The target was a zinc finger Ogr/Delta-type domain-containing protein from Ruminococcus.

Target sequence: MTKQNVRCDACGCAFVPEPKTQREGEIEYSFFNCDYCGKAYIVSVTDAALRRSIRKYRSLAEKLKGKPLSEETLRDVTVLKDANTKRAAELRQMYIREE

Starting nanobody, numbered sequentially along the chain: DVQLVESGGGLVQAGGSLGLSCAASGTSGEILLMGWYRQAPGKQREMVATSAISGVINYADSAKGRFTISRDNAKNTVYLQMNSLKPEDTAVYYCNYLLRLSPIRNRDYWGQGTQVTVSS

A model of the two together, with the target as the first chain:
């Protein structure tokens, strides 16, 4: 399924999330709101550098699709993916604070 | 500064009734959800009832048919009428308000809790 219901942990209602974006300077938030109570859920937080690095990864993965990969190439792709994941987690921690 | 004040707890015999209330002050944002949670000794806090700004109301299975949540938006107050109380309902009851701070930010506020004790 390309779309799936999620259940809001505040009001208990199920809905299909439709993420949207909002920028504050170089920081971009991807988020959705519960259709029933309006609670905001942050999907991701990126900066301009991370967005460029994600595009680099996607372009590389497409070029290598269906091709045999050397161990070195696989390692390089994995390192890039892991770095992107780590940076995304750092940005989330930095800009999303729950009290 | 948001402050929630609970009242209405106490000691009651099994089969009895209690009404809880929780008033909010200092709210400057939109209140998305008002709710009641409870925590019995040795257990995790669990949802009892919620009332969303949309008008949707949800009850835990253990509360259905016995408890009724209602609210007075003019007073920023939520109520929980508890009927047919059982010893299993013994817990600290907390009110919870979910406020919208911005399109991407919301924040939970909690009361200090009120004890409900149901004797057999």
């Amino acid at each position: 399924m390309t779309k799936q219901n999620v259940r809001c942990d505040a009001c208990g209602c199920a809905f299909v999330p439709e993420p949207k974006t909002q920028r504050e300077g170089e920081i971009e938030y991807s988020f959705f709101n519960c259709d029933y109570c309006g609670k905001a859920y942050i999907v991701s937080v990126t900066d301009a550098a991370l967005r460029r690095s994600i595009r680099k990864y996607r372009s590389l993965a497409e070029k290598l699709k269906g091709k045999p990969l050397s161990e070195e190439t696989l390692r390089d792709v994995t390192v890039l993916k892991d770095a992107n994941t780590k940076r995304a987690a750092e940005l989330r921690q930095m800009y999303i604070r729950e009290e | 500064d948001v402050q929630l004040v609970e009242s209405g707890g106490g000691l009651v015999q099994a089969g009895g009734s209690l009404g809880l209330s929780c008033a909010a002050s200092g709210t400057s944002g939109e209140i998305l959800l008002m709710g009641w949670y409870r925590q019995a000794p040795g257990k995790q806090r669990e949802m009892v009832a919620t009332s969303a700004i949309s008008g949707v109301i949800n009850y835990a299975d253990s509360a259905k048919g016995r408890f009724t949540i209602s609210r007075d938006n003019a007073k920023n107050t939520v109520y929980l009428q508890m009927n047919s109380l059982k010893p299993e309902d013994t817990a600290v009851y907390y009110c919870n308000y979910l406020l919208r701070l911005s399109p991407i930010r919301n924040r939970d506020y909690w009361g200090q809790g009120t004890q409900v004790t149901v004797s057999s």

All structures and binding effects described here were computed, and none represents an experimental observation.

The first design combined R105P and R107K in the binder's CDR3, where R105 hydrogen-bonded to the backbone of target Y95 and R107 formed a salt bridge with target E99. Predicted affinity fell sharply, and the starting sequence remained the baseline. No reliable binding mode emerged. Proline may have distorted the loop while removing a hydrogen bond, although the two substitutions were not separated.

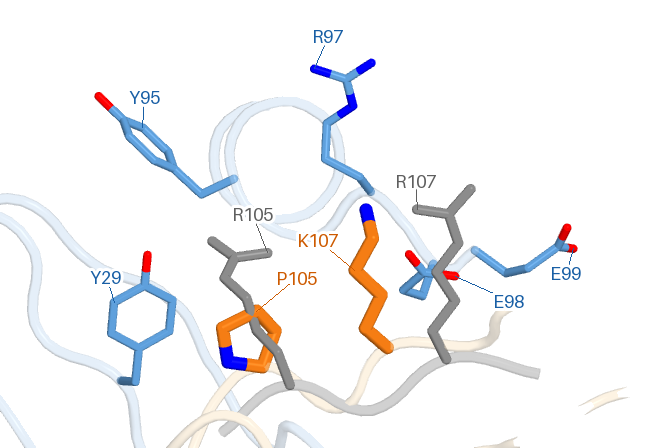
R105P and R107K near target Y95 and E99, with old side chains gray, new ones orange and target residues blue. Only one of the repeated predictions is pictured each time, with dashes for its possible hydrogen bonds; the discussion ignores those that don't recur across predictions.

The next design paired L32G in CDR1 with D108H in CDR3. L32 lay against target C37 and G38, whereas D108 had no persistent partner. The pair ranked higher and became the baseline. G32 only grazed target Y36 and C37, as H108 did target E99, but binder L33 now reached target C37 and binder P103 met target F31. Removing the leucine may have let the loops settle closer, and losing a negative charge near E99 may also have contributed.

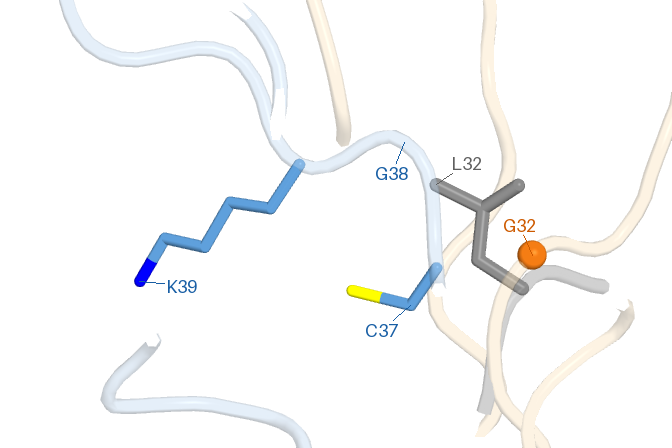
L32G beside target C37, G38 and K39.

P103G replaced the CDR3 proline that rested on target F31 and hydrogen-bonded through its backbone to target N33. The substitution was predicted to be very harmful. The binder could no longer be placed with confidence, perhaps because glycine offered F31 no side chain and made the loop too flexible.

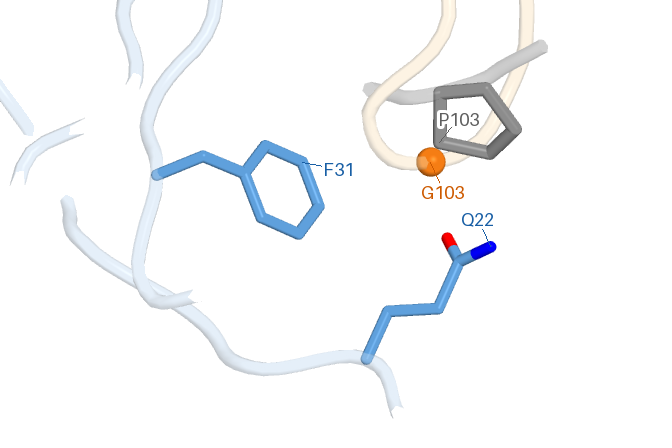
P103G beside target Q22 and F31.

In CDR1, G32H and L33I were introduced together. G32 had skimmed target Y36 and C37, while L33 packed against target A10, C11 and C37. This design ranked lower than the baseline. The binder adopted a different pose, with H32 against target N33 and bonded to the backbone of target C34, and I33 against Y36 and C37. These new contacts apparently did not compensate for leaving the original arrangement.

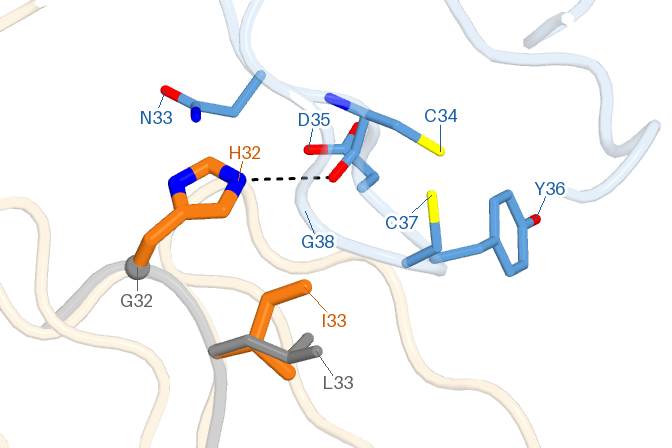
G32H and L33I near target N33, C34, Y36 and C37, with the old binder superimposed on the new pose.

L98Y placed an aromatic ring at a CDR3 position where leucine contacted target K39. Predicted affinity fell. Tyrosine still lay against K39, so the contacts did not explain the loss, though a rigid ring may have fitted less well beside the lysine's aliphatic stem.

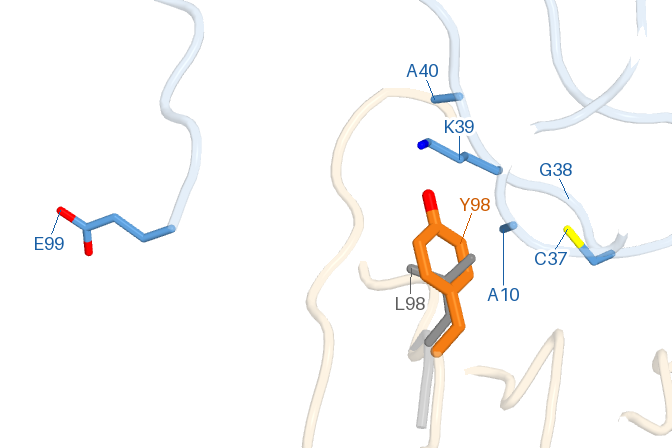
L98Y with target K39 and its neighbours.

L33I was then made alone, altering the CDR1 leucine that covered target A10, C11 and C37. It was predicted to destabilize the complex severely. Isoleucine reached the same residues, but binder A52 lost its contact with C37. Branching closer to the backbone may have disturbed the joint packing of CDR1 and CDR2, even though size and hydrophobicity hardly changed.

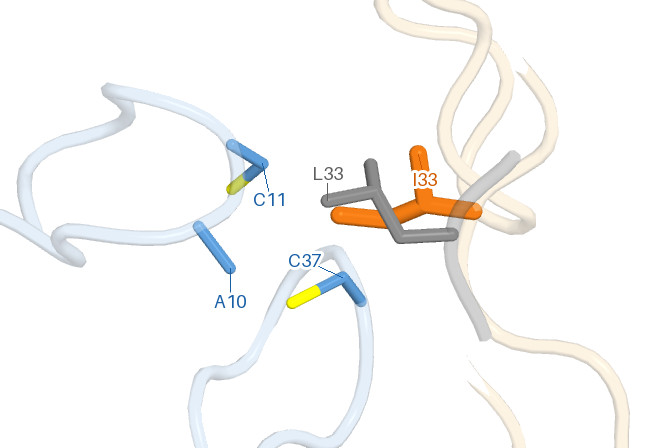
L33I against target A10, C11 and C37.

In CDR2, I53V shortened a side chain that only brushed target Y36 and C37. The change was predicted to be harmless, but it brought no gain and was not kept. Valine made similarly marginal contact, suggesting that the missing methyl group mattered little, although binder N106 stopped packing against target A40.

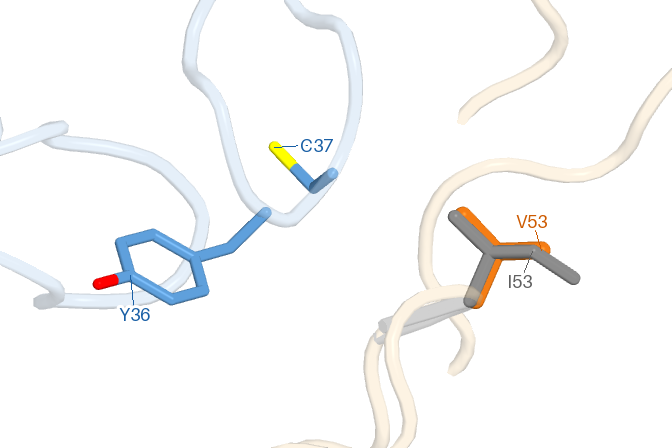
I53V near target Y36 and C37.

R105K and N106G altered adjacent CDR3 residues. In this baseline, R105 formed a salt bridge with target E24, while N106 lay against target K39 and A40 and hydrogen-bonded to the A40 backbone. The design ranked lower. K105 merely grazed A40 and G106 made no lasting contact, so either the lost salt bridge or the lost asparagine interactions could have been responsible.

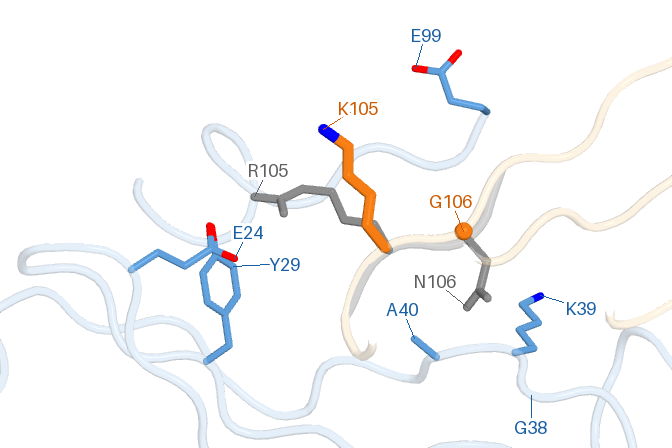
R105K and N106G with target E24, K39 and A40.

T50E introduced a charge in CDR2, where threonine lightly touched target A10 and C11. It was predicted to be harmful. Glutamate made the same faint contacts, and its carboxylate may have shed water beside this largely nonpolar patch without finding a partner.

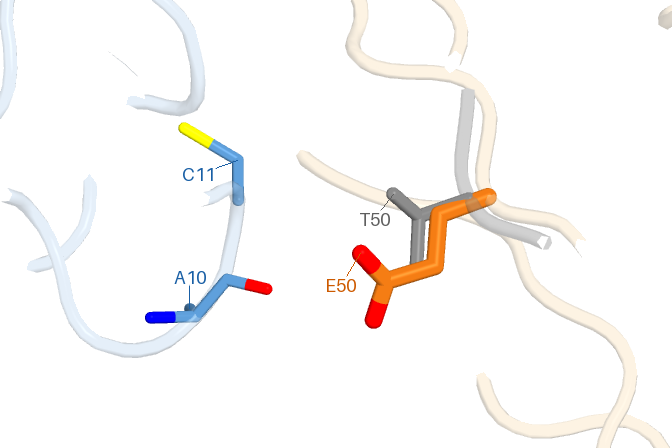
T50E near target A10 and C11.

Another design combined L33F in CDR1 with N106W in CDR3. The leucine had covered target A10, C11 and C37, and the asparagine had engaged target K39 and A40. A large fall in predicted affinity followed. Modelling gave no dependable pose, plausibly because one or both aromatic side chains were too bulky for their sites.

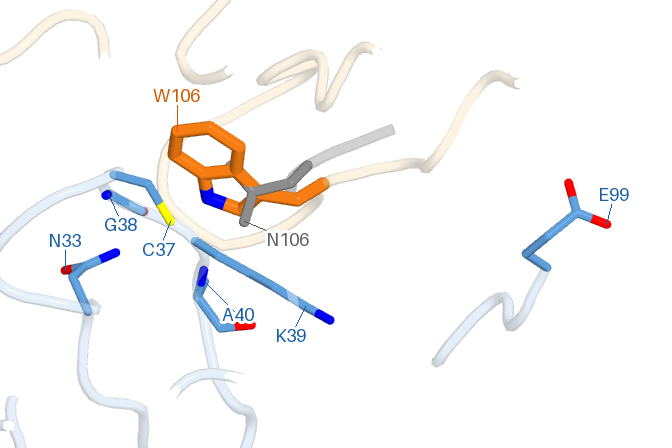
N106W near target G38, K39 and A40.

N106T changed the same asparagine alone, with its packing against target K39 and A40 and its bond to the A40 backbone. Predicted affinity rose, and the design became the baseline. Threonine kept the hydrogen bond and the K39 contact. No added contact explained the gain, but a short, branched side chain may have held its hydroxyl in place at a lower conformational cost.

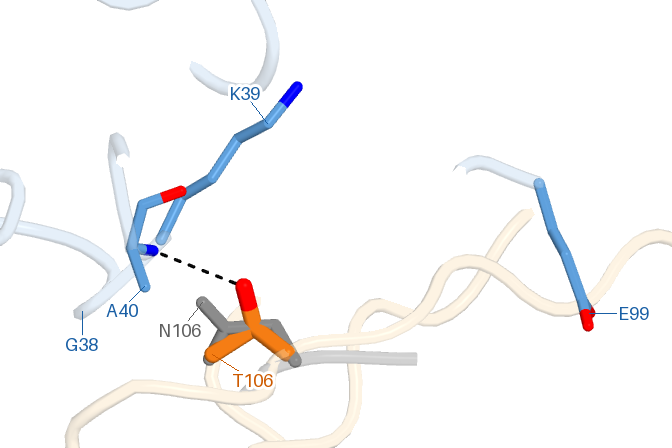
N106T beside target K39 and A40.

P103M exchanged the CDR3 proline that contacted target F31 and N33 for a flexible hydrophobic residue. The ranking was essentially unchanged, and proline was retained. Methionine preserved both the F31 packing and the backbone bond to N33, although binder I104 lost contact with target Q22. The proline ring itself therefore seemed dispensable.

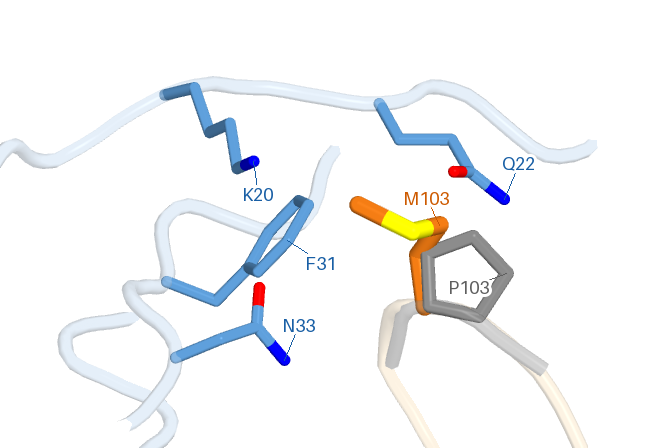
P103M with target Q22, F31 and N33.

P103D and T106S were combined in CDR3, where P103 met target F31 and N33, and T106 met target K39 and the A40 backbone. Together they were predicted to be harmless, and the baseline stood. Aspartate maintained the proline's contacts, while serine kept the A40 bond without packing against K39. Those preserved interactions may have mattered more than the exact side chains supplying them.

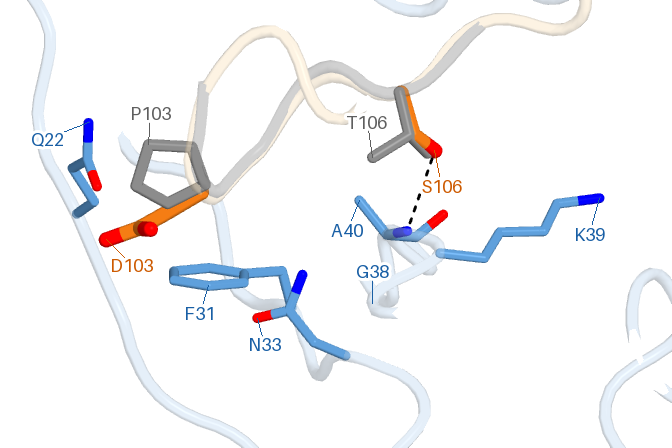
P103D and T106S with target F31, N33, K39 and A40.

R100L replaced a CDR3 arginine that made only glancing contact with target N33 and G38. It was predicted to stabilize the complex and was carried forward. Leucine settled onto G38, and binder I53 now packed against target C37. Because glycine leaves its backbone exposed, a medium-sized nonpolar side chain probably covered this spot better than a long, charged one.

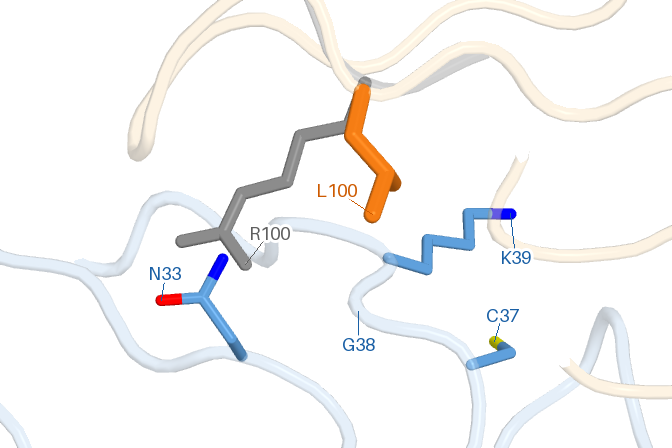
R100L near target N33, C37 and G38.

L100R and T106Q were next applied together in CDR3. L100 rested on target G38, while T106 at this stage packed against target K39 and A40 and bonded to the A40 backbone. The design ranked far lower. Arginine contacted G38, and glutamine kept the A40 interactions but not K39. Binder I53 and I104 also lost target C37 and Q22, respectively. Restoring arginine presumably undid the preceding gain, and the longer glutamine may have displaced the loop.

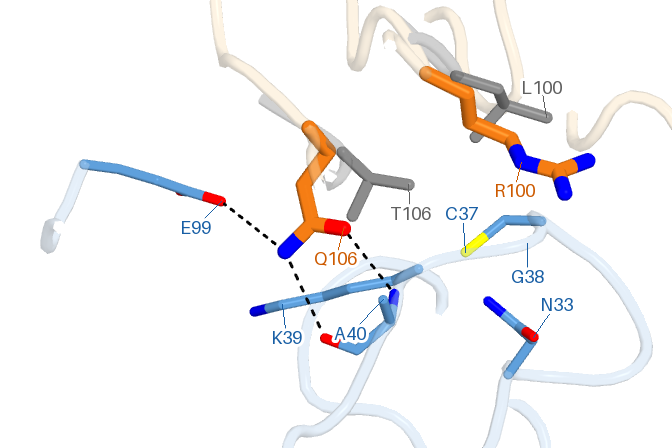
L100R and T106Q near target G38, K39 and A40.

L100Y put tyrosine in place of the CDR3 leucine covering target G38. Predicted affinity dropped steeply. Tyrosine instead packed against and hydrogen-bonded to target N33, while binder I53 lost target C37. The new polar bond was apparently a poor exchange for close packing over C37 and G38.

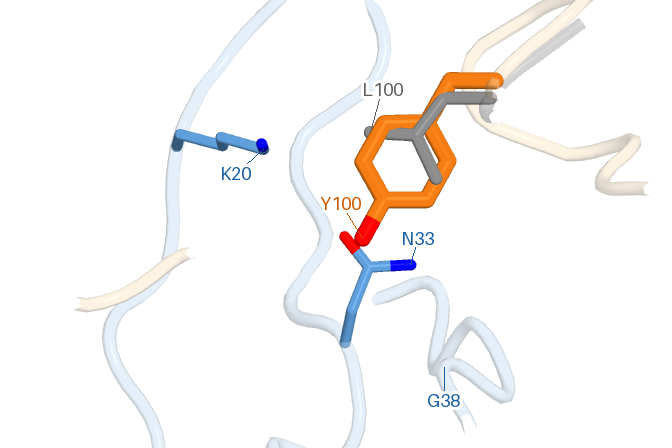
L100Y near target N33 and G38, with the old binder superimposed on the new pose.

G32L restored the original CDR1 leucine where glycine just touched target C37. It was predicted to be strongly destabilizing. The binder shifted to another pose, with L32 against target N33. The design containing H32 had also shifted, suggesting that the arrangement reached with glycine left little room here.

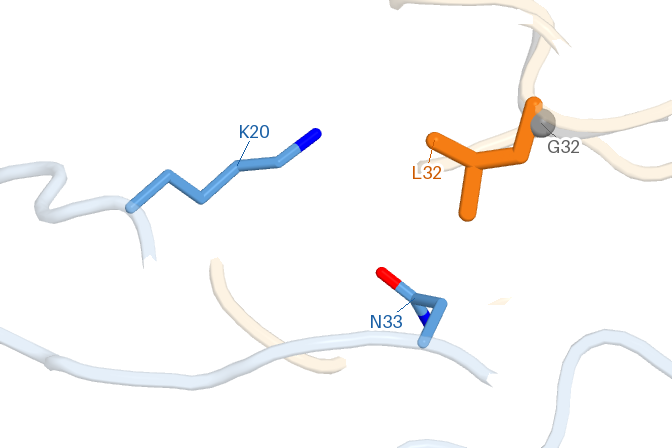
G32L near target K20 and N33, with the old binder superimposed on the new pose.

The best design overall thus carried L32G, R100L, N106T and D108H. It ranked far higher than the starting nanobody, and its interface was predicted with moderate confidence.

Final sequence: DVQLVESGGGLVQAGGSLGLSCAASGTSGEIGLMGWYRQAPGKQREMVATSAISGVINYADSAKGRFTISRDNAKNTVYLQMNSLKPEDTAVYYCNYLLLLSPIRTRHYWGQGTQVTVSS

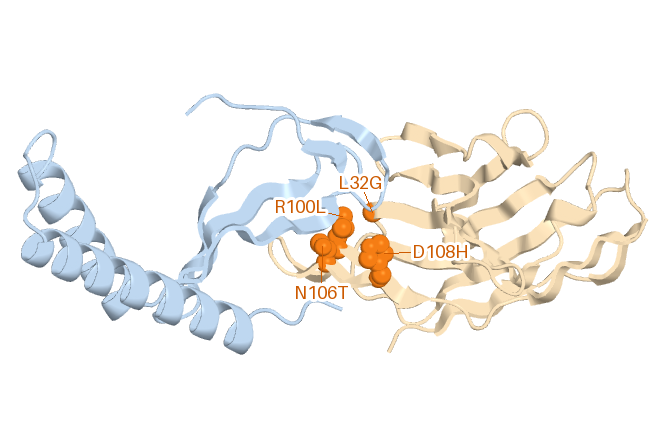
The final complex, with the target pale blue, the binder pale orange and the substituted side chains as orange spheres.

Taken together, the predictions favored close aliphatic packing around target A10, C11 and C37 to K39, supplied by leucines at binder positions 33, 98 and 100, with glycine at 32. In CDR2, A52, I53 and V56 extended this packing across target C13, Y36 and C37, while binder S54 and N58 bonded to the target backbone, although of these only I53 was varied.

In CDR3, the predictions favored a short hydroxyl-bearing residue at 106 to bond with the backbone of target A40. Position 103 accepted proline, methionine or, alongside T106S, aspartate against target F31. Binder I104 lay against target Q22, Y29 and F31, and binder R105 paired with target E24, though neither contribution was isolated. The substitutions to avoid, on this computed evidence, were bulk at binder position 32, isoleucine at 33, glutamate at 50, tyrosine at 98 or 100, arginine at 100 and glycine at 103. Glycine and larger residues at 106 also appeared unfavorable, but were tested only alongside other substitutions.